User: How does a nanobody grip a helical surface where greasy methionines and leucine lie among acidic side chains? The target is a bacterial RelE/ParE family toxin from a type II toxin-antitoxin system.

Target: MKLRFLEPAEAEMMEAAAYYEVQVERLGTNFLDIIEAAVAEIIENPGTWPKNELGIQRRLVRRFPYSILYAVHEDEVIITAIMHQKQKPRYWIGRL

Starting nanobody: EVQLVESGGGLVQAGGSLRLSCVASGIISKFSTLAWYRQPPGNERDWVATIFRSITMYADSVKGRFTVSRDNAKNTLYLQMNSLEPEDTATYYCWDNSAQIWGQGTLVTVSS

Computed backbone of the complex, before any changes:
């Protein structure tokens, strides 16, 4: 199973990690490790988390106010957003 | 048990370049988040750069001048530092988040 981040999702992840790292030393690296573990679980069992009518699935990220939004297309997991819980619902829809 | 050893520090003229290496005594997971930090004399340790898989991130103060990279075959993390400024003077530390370990540090001194 292949993995790809859409550019906006990658930017969101990088911005969040940098924000946390500036606040508390190594909090950004902890955020990224939690994202890595969550993505690894998604790759292993891509159908596990809830899916909406557009085929986009959402997984909560533990310890941080974020969700991972993704789609499965053929043999690829595509991360469409690293979504902060305060973002407007469906702000990511233009990325599809 | 993994140990990290930094090298490549030294005295360099402003505008110069250095390449730091951080060599692990054991295997570094290719999925571990690896990072560089630095501690300027008399100041707190600051974040410099992070590498997560193939994705790199930089503190604003070093963007465009520093490049972080990893060679998984050699268990080595690198920091290429270009256009060095006196404000880059610090002890540079590598961090392996999966192993939860620091290196011992390598001193970089940038003279004007």
């Amino acid at each position: 199973m292949k993995l790809r981040f859409l550019e906006p999702a990658e930017a969101e992840m990088m911005e969040a990690a940098a924000y946390y790292e500036v606040q508390v030393e190594r909090l950004g690296t902890n955020f990224l490790d939690i994202i890595e573990a969550a993505v690894a679980e998604i790759i292993e069992n891509p159908g596990t988390w809830p899916k909406n009518e557009l085929g986009i699935q959402r997984r909560l990220v533990r310890r941080f106010p974020y969700s991972i939004l993704y789609a499965v297309h053929e043999d690829e997991v595509i991360i469409t957003a690293i979504m902060h819980q305060k973002q407007k619902p469906r702000y990511w829809i233009g990325r599809l | 048990e993994v140990q990290l050893v930094e090298s490549g520090g030294g005295l360099v003229q402003a505008g110069g370049s250095l390449r730091l290496s951080c060599v692990a005594s054991g295997i570094i997971s290719k999925f571990s988040t690896l990072a560089w930090y630095r501690q300027p004399p008399g100041n707190e340790r600051d974040w410099v750069a992070t590498i997560f898989r193939s994705i790199t991130m930089y503190a604003d103060s070093v963007k465009g001048r520093f490049t972080v990279s990893r060679d998984n075959a050699k268990n080595t993390l690198y920091l290429q530092m270009n256009s060095l400024e006196p404000e880059d003077t610090a002890t540079y530390y590598c961090w392996d988040n999966s192993a939860q370990i620091w290196g011992q540090g390598t001193l970089v001194t940038v003279s004007s």

Advisor: It has to cover nonpolar surface without burying carboxylates that have no polar partner. All structures and binding outcomes here are computed predictions, not measurements. Numbering runs sequentially along each chain, with no antibody scheme.

User: In the binder's CDR2, R53 forms a salt bridge with target E36, and I55 rests against target E10 and M14. Say we introduce R53P and I55V. Gain, loss, or no real change in predicted binding?

Advisor: A large loss, so the starting design stays. The mutant has no reliable predicted placement. Proline removes the salt bridge and may distort the loop, though its effect is not isolated.

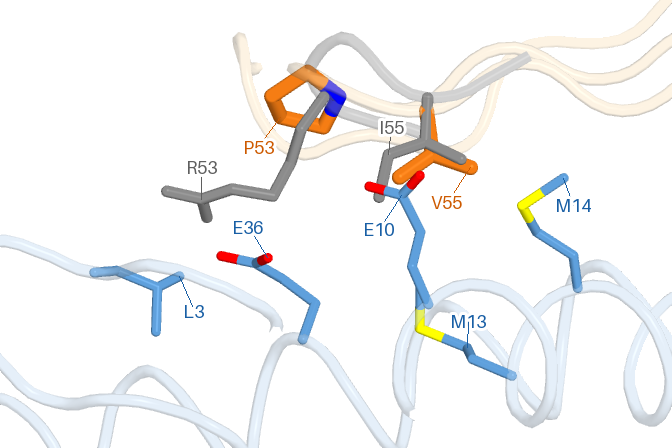
R53P and I55V are laid onto the starting pose near target E10, M14 and E36, with old side chains gray, new ones orange and target residues blue. In every panel, a dashed line is a polar contact in that particular model; some don't hold up in repeat predictions, and the text doesn't count them.

User: In CDR1, F31 touches target E36, while T33 contacts target T29 and L32 and hydrogen-bonds to D33. Is predicted binding gained or reduced with F31Y and T33D?

Advisor: Neither; it's about the same, and the starting design stays. The pose differs, however. Y31 lies against target M14, A17 and L32, and the new aspartate's backbone hydrogen-bonds to target E10. Repulsion between those acids may offset the new packing.

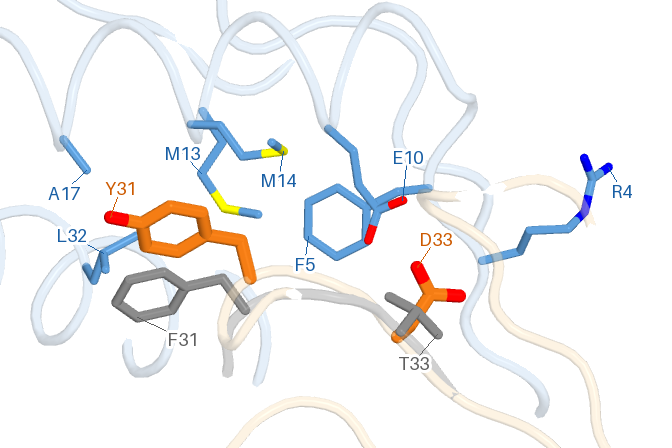
F31Y and T33D are shown near target E10, M14, A17 and L32, with the old binder laid onto the new pose.

User: M57 in CDR2 covers target M14, A17, A18 and L32. Does M57V, together with F31Y and I55V, sacrifice predicted binding strength?

Advisor: No, it improves, making this the best design so far. Y31 still touches target E36, V55 adds M13 to its E10 and M14 contacts, and V57 keeps only M14. Compact valines may sit more easily against the methionines, but no single swap can be credited.

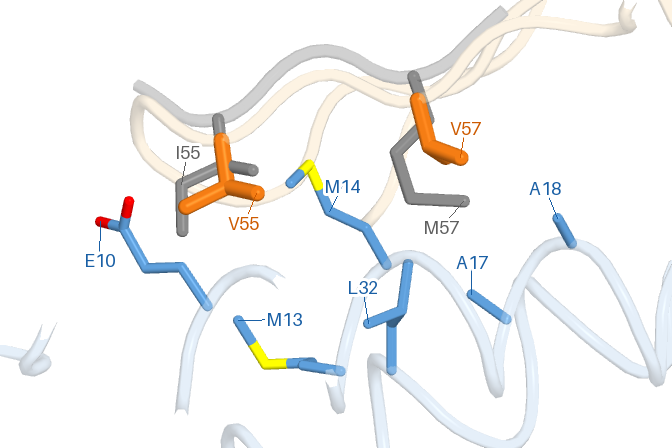
I55V and M57V are shown beside target E10, M13, M14 and A17.

User: Say we add T33I and R53N to that design, replacing the side chains that bond to target D33 and E36. Gain, loss, or no real change?

Advisor: A large predicted loss, and neither is kept. The binder shifts: I33 meets target L32 and E36, N53 hydrogen-bonds to target E10, and framework Y37 loses its packing against target E21 and E25. The lost polar bonds probably help hold the earlier pose.

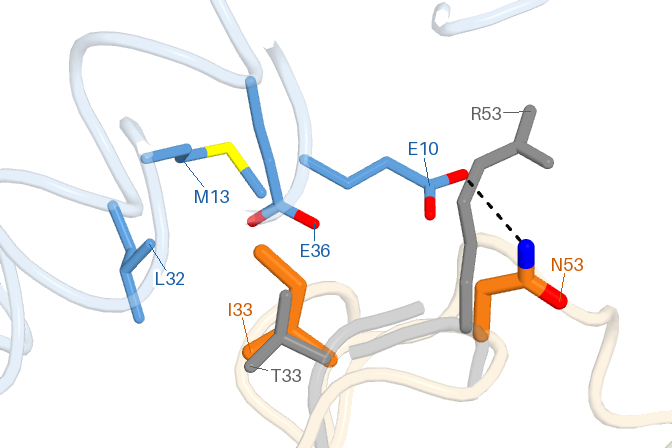
T33I and R53N appear near target E10, L32 and E36, with the old binder laid onto the new pose.

User: N97 in CDR3 hydrogen-bonds to target T29, N30 and D33. Is binding gained or reduced with N97V, T33S and R53L?

Advisor: Sharply reduced in the prediction, with no convincing pose, so the swaps are dropped. Valine and leucine side chains cannot hydrogen-bond, which plausibly leaves target D33 and E36 short of partners.

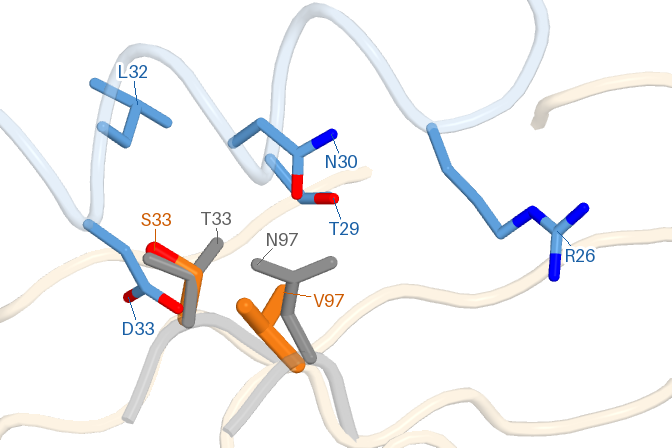
N97V and T33S are laid onto the earlier pose near target T29, N30 and D33.

User: F52 in CDR2 sits against target M13, L32 and E36, while A99 in CDR3 has no lasting contact. Do F52L and A99R sacrifice binding strength?

Advisor: Yes, predicted strength falls, and neither is kept. In a different pose, L52 touches target F5 and E36, and R99 finds no regular partner. Leucine may cover the nonpolar patch less well than a broad ring, though A99R could contribute.

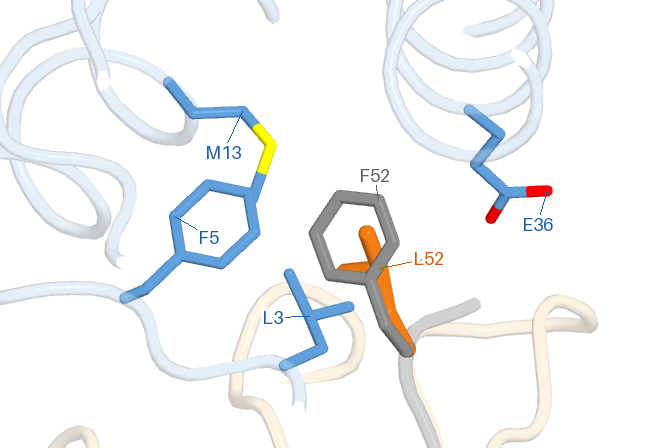
F52L appears near target F5, M13 and E36, with the old binder laid onto the new pose.

User: Say we combine T33H, F52I and R53L, changing residues that meet target D33, M13 and E36, respectively. Gain, loss, or no real change?

Advisor: A large predicted loss, so the mutant is set aside. No dependable pose emerges. Altering hydrogen bonds, aromatic packing and a salt bridge together probably removes too much support.

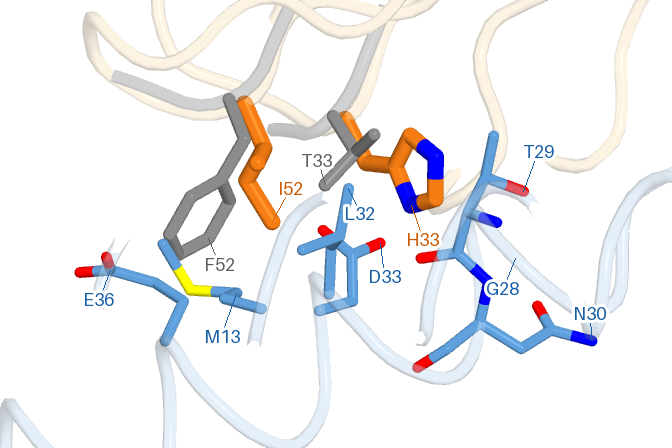
T33H and F52I are laid onto the earlier pose near target M13, L32, D33 and E36.

User: W95 in CDR3 leans on target R26. Is binding gained or reduced with W95N and F52I?

Advisor: Greatly reduced, by prediction, and both are dropped. The binder has no clear placement. Each swap removes an aromatic surface, so lost packing is a likely cause.

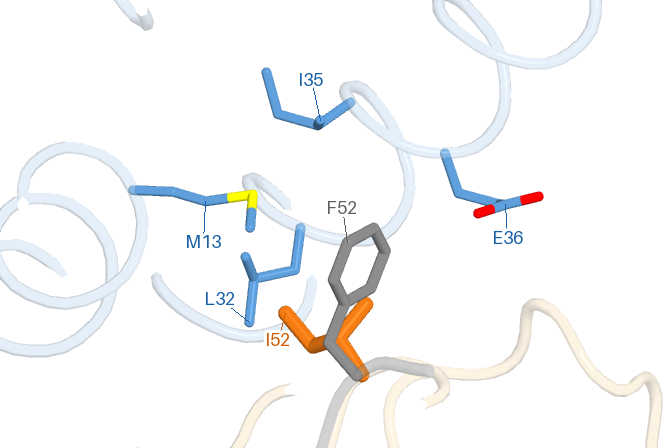
F52I is laid onto the earlier pose among target M13, L32, I35 and E36.

User: Binder V57 touches only target M14, and F52 still covers M13, L32 and E36. Do F52M and V57L sacrifice binding strength?

Advisor: Yes, modelled strength drops, and the best design so far stands. The binder sits differently, with M52 against target L3, F5, M13 and E36, and L57 against L3 and I43. Flexible methionine may locate the loop less firmly than phenylalanine.

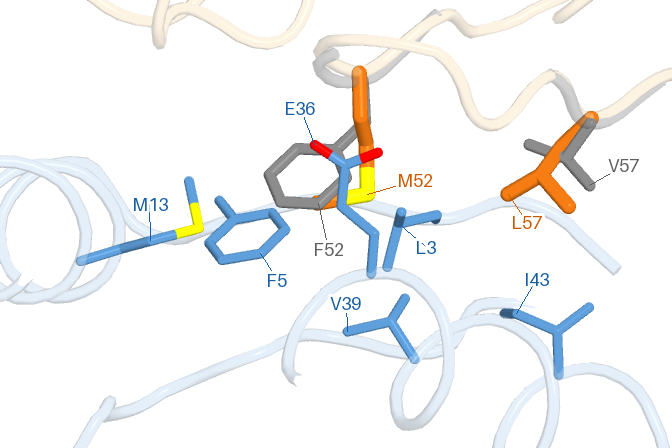
F52M and V57L appear near target L3, F5, M13 and I43, with the old binder laid onto the new pose.

User: Say we put W95Q and N97Y into CDR3, where the old residues meet target R26 and the T29, N30 and D33 cluster. Gain, loss, or no real change?

Advisor: A large predicted loss, and neither carries forward. The pose is uncertain. Glutamine lacks tryptophan's flat face, and tyrosine may be too bulky for asparagine's polar niche.

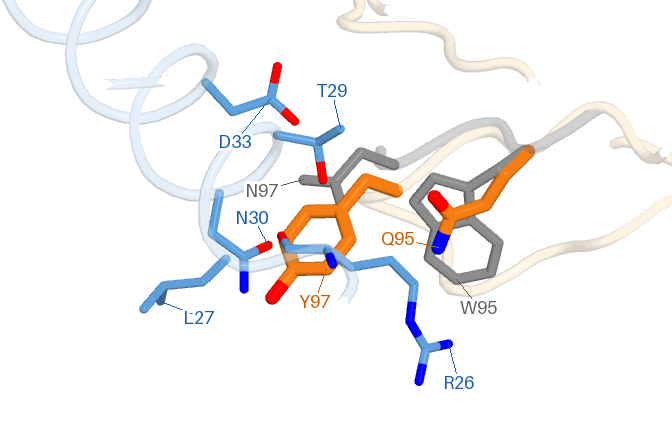
W95Q and N97Y are laid onto the earlier pose near target R26, T29, N30 and D33.

User: S98 in CDR3 only grazes target D33, and V57 still rests on target M14. Is binding gained or reduced with V57L and S98R?

Advisor: Gained, in the prediction, and this becomes the best design so far. The pose shifts. L57 reaches target A17, E21, G28, T29 and L32, while R98 lies along target E36 and A40, its backbone hydrogen-bonding to E36. Binder Y31 leaves target E36 for L3 and I43.

Leucine's reach and arginine's charge may suit this partly greasy, acidic surface, although R98 shows no salt bridge. V57L also appears in the weaker F52M mutant, so it does not guarantee a gain.

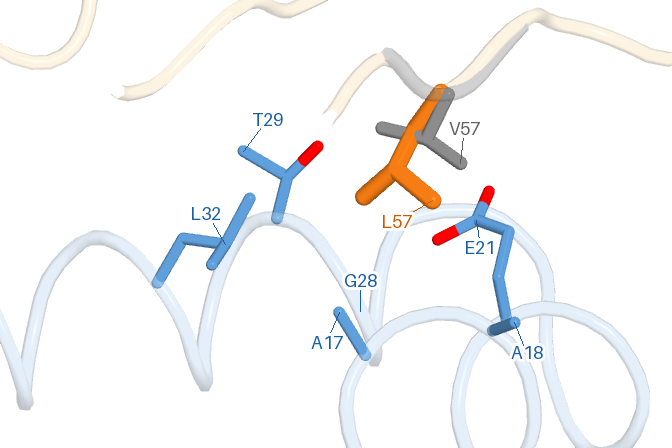
V57L appears near target A17, E21, T29 and L32, with the old binder laid onto the new pose.

User: Binder Y31 now touches target L3 and I43 and hydrogen-bonds to the L3 backbone. S29, also in CDR1, has no consistent contact. Do S29I and Y31F sacrifice binding strength?

Advisor: Yes, predicted strength falls steeply, and both are dropped. No trustworthy pose remains. Losing the tyrosine hydroxyl could cost that hydrogen bond, or isoleucine could disturb the loop.

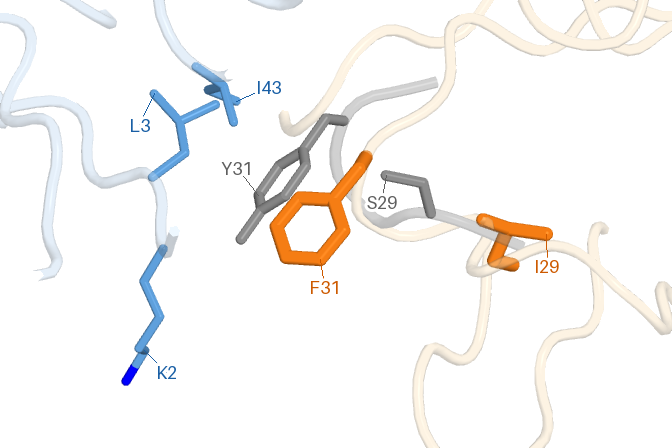
S29I and Y31F are laid onto the earlier pose near target K2, L3 and I43.

User: In the current pose, binder R53 contacts target F5 and M13 and forms a salt bridge with E10. Q100 in CDR3 has no stable partner. Say we make R53Q and Q100K. Gain, loss, or no real change?

Advisor: A predicted gain, giving a new best design so far. Q53 keeps target F5 and M13 without the salt bridge, binder F52 gains target F5, and K100 makes no lasting contact. Some contacts go, including binder R98's packing against target E36. Packing may matter more than charge at position 53 in this pose, or lysine may help through long-range attraction to the acidic site.

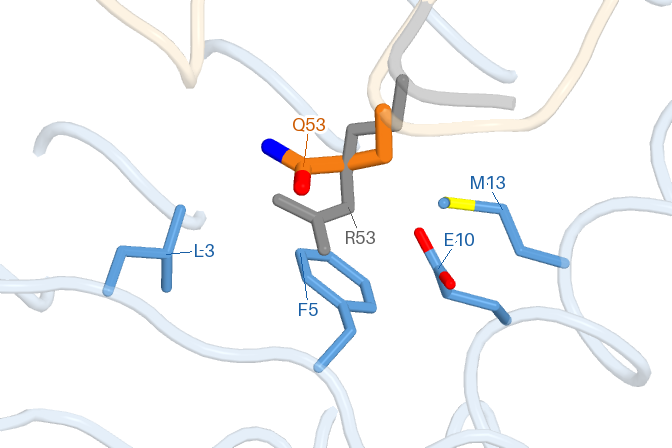
R53Q is shown beside target F5, E10 and M13.

User: Binder Y31 still rests on target L3 and I43, and its neighbour S32 just brushes target E36. Is binding gained or reduced with Y31F and S32K?

Advisor: Reduced, as modelled, so neither stays. F31 keeps target L3 but loses I43, and K32 hardly reaches target E36. Binder N97 loses its hydrogen bond to E36, although CDR3 gains some packing. The tyrosine hydroxyl may help seat CDR1, but lysine could equally be responsible.

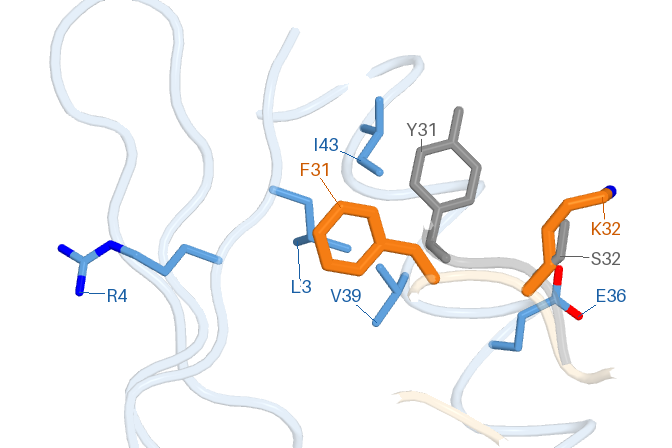
Y31F and S32K are shown near target L3, E36 and I43.

User: With binder S32 skimming target E36 and A99 still lacking a partner, do S32K and A99R sacrifice binding strength?

Advisor: Yes, a great deal of predicted strength, and both are discarded. K32 only grazes target E36, and R99 stays unengaged. Binder N97 again trades its hydrogen bond to target E36 for packing against D33. These small changes don't explain so large a drop, but extra positive charge is evidently not enough to help.

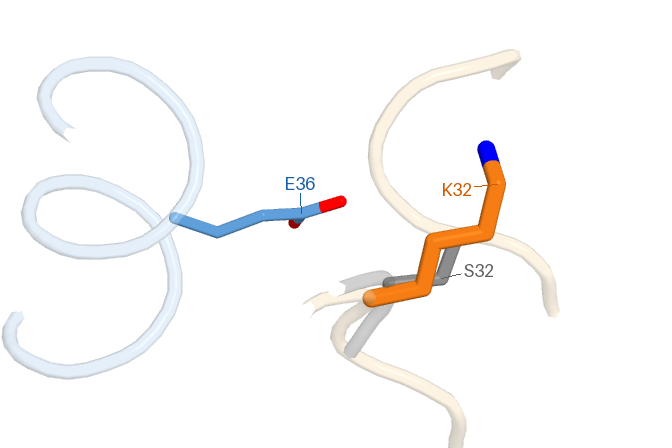
S32K is shown beside target E36.

User: Binder F52 now nestles among target F5, M13, L32, I35 and E36, with Q53 alongside on F5 and M13. Say we introduce F52M and Q53R. Gain, loss, or no real change?

Advisor: A large predicted loss, with no credible pose, so neither is kept. Arginine at 53 is tolerated in earlier designs, which points toward the missing ring. Every mutant replacing F52 fares worse, though each carries other swaps too.

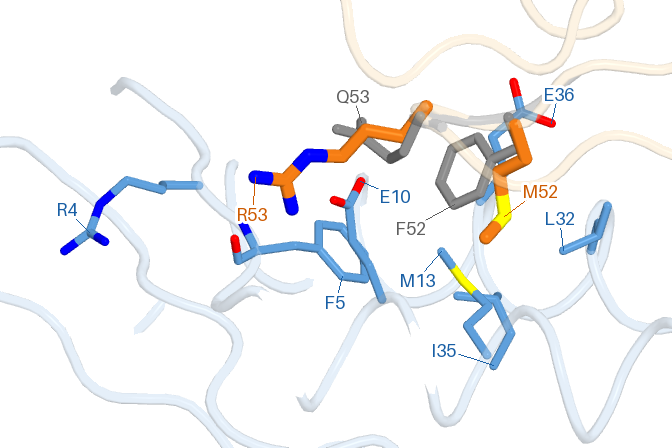
F52M and Q53R are laid onto the earlier pose near target F5, E10, M13, L32 and E36.

User: Which design is best overall?

Advisor: The one carrying F31Y, R53Q, I55V, M57L, S98R and Q100K. Its predicted binding is far better than the starting design's, and its interface is modelled with confidence.

Final nanobody: EVQLVESGGGLVQAGGSLRLSCVASGIISKYSTLAWYRQPPGNERDWVATIFQSVTLYADSVKGRFTVSRDNAKNTLYLQMNSLEPEDTATYYCWDNRAKIWGQGTLVTVSS

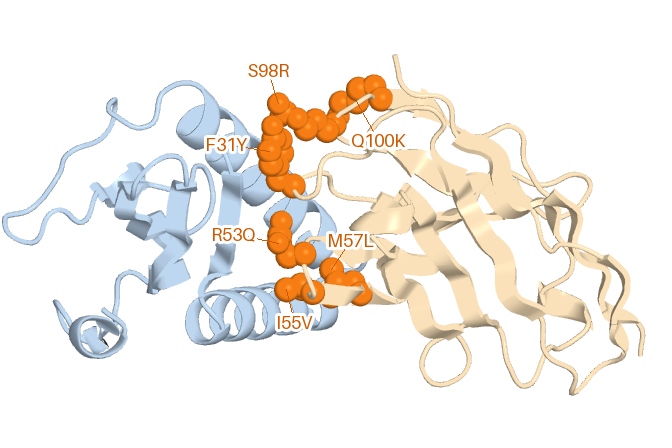
The whole final complex shows the target in pale blue and the binder in pale orange, with side chains that differ from the start as orange spheres.

User: What does this target want from a binder?

Advisor: The predictions favor a nonpolar CDR2 core. That means an aromatic F52 against target F5, M13, L32 and I35, a compact V55 on target M13, M14 and L32, and an aliphatic L57 reaching target A17, T29 and L32. Neutral Q53 fits alongside, and Y31 in CDR1 covers target L3 and I43.

Around that core, they favor hydrogen-bonding groups: binder T33, N97 and the R98 backbone for target E36, N97 also for target D33, S54 for target E10, T50 for target T29, and K30 for the target L3 backbone. Framework W47 adds a broad ring against target E21 and R26.

They disfavor mutants that replace binder F52 or W95, return Y31 to phenylalanine, put bulky or greasy side chains at 33 or 97, or add positive charge at 32 or 99. Because the swaps come in combinations and the pose can move, each single-position preference remains an inference.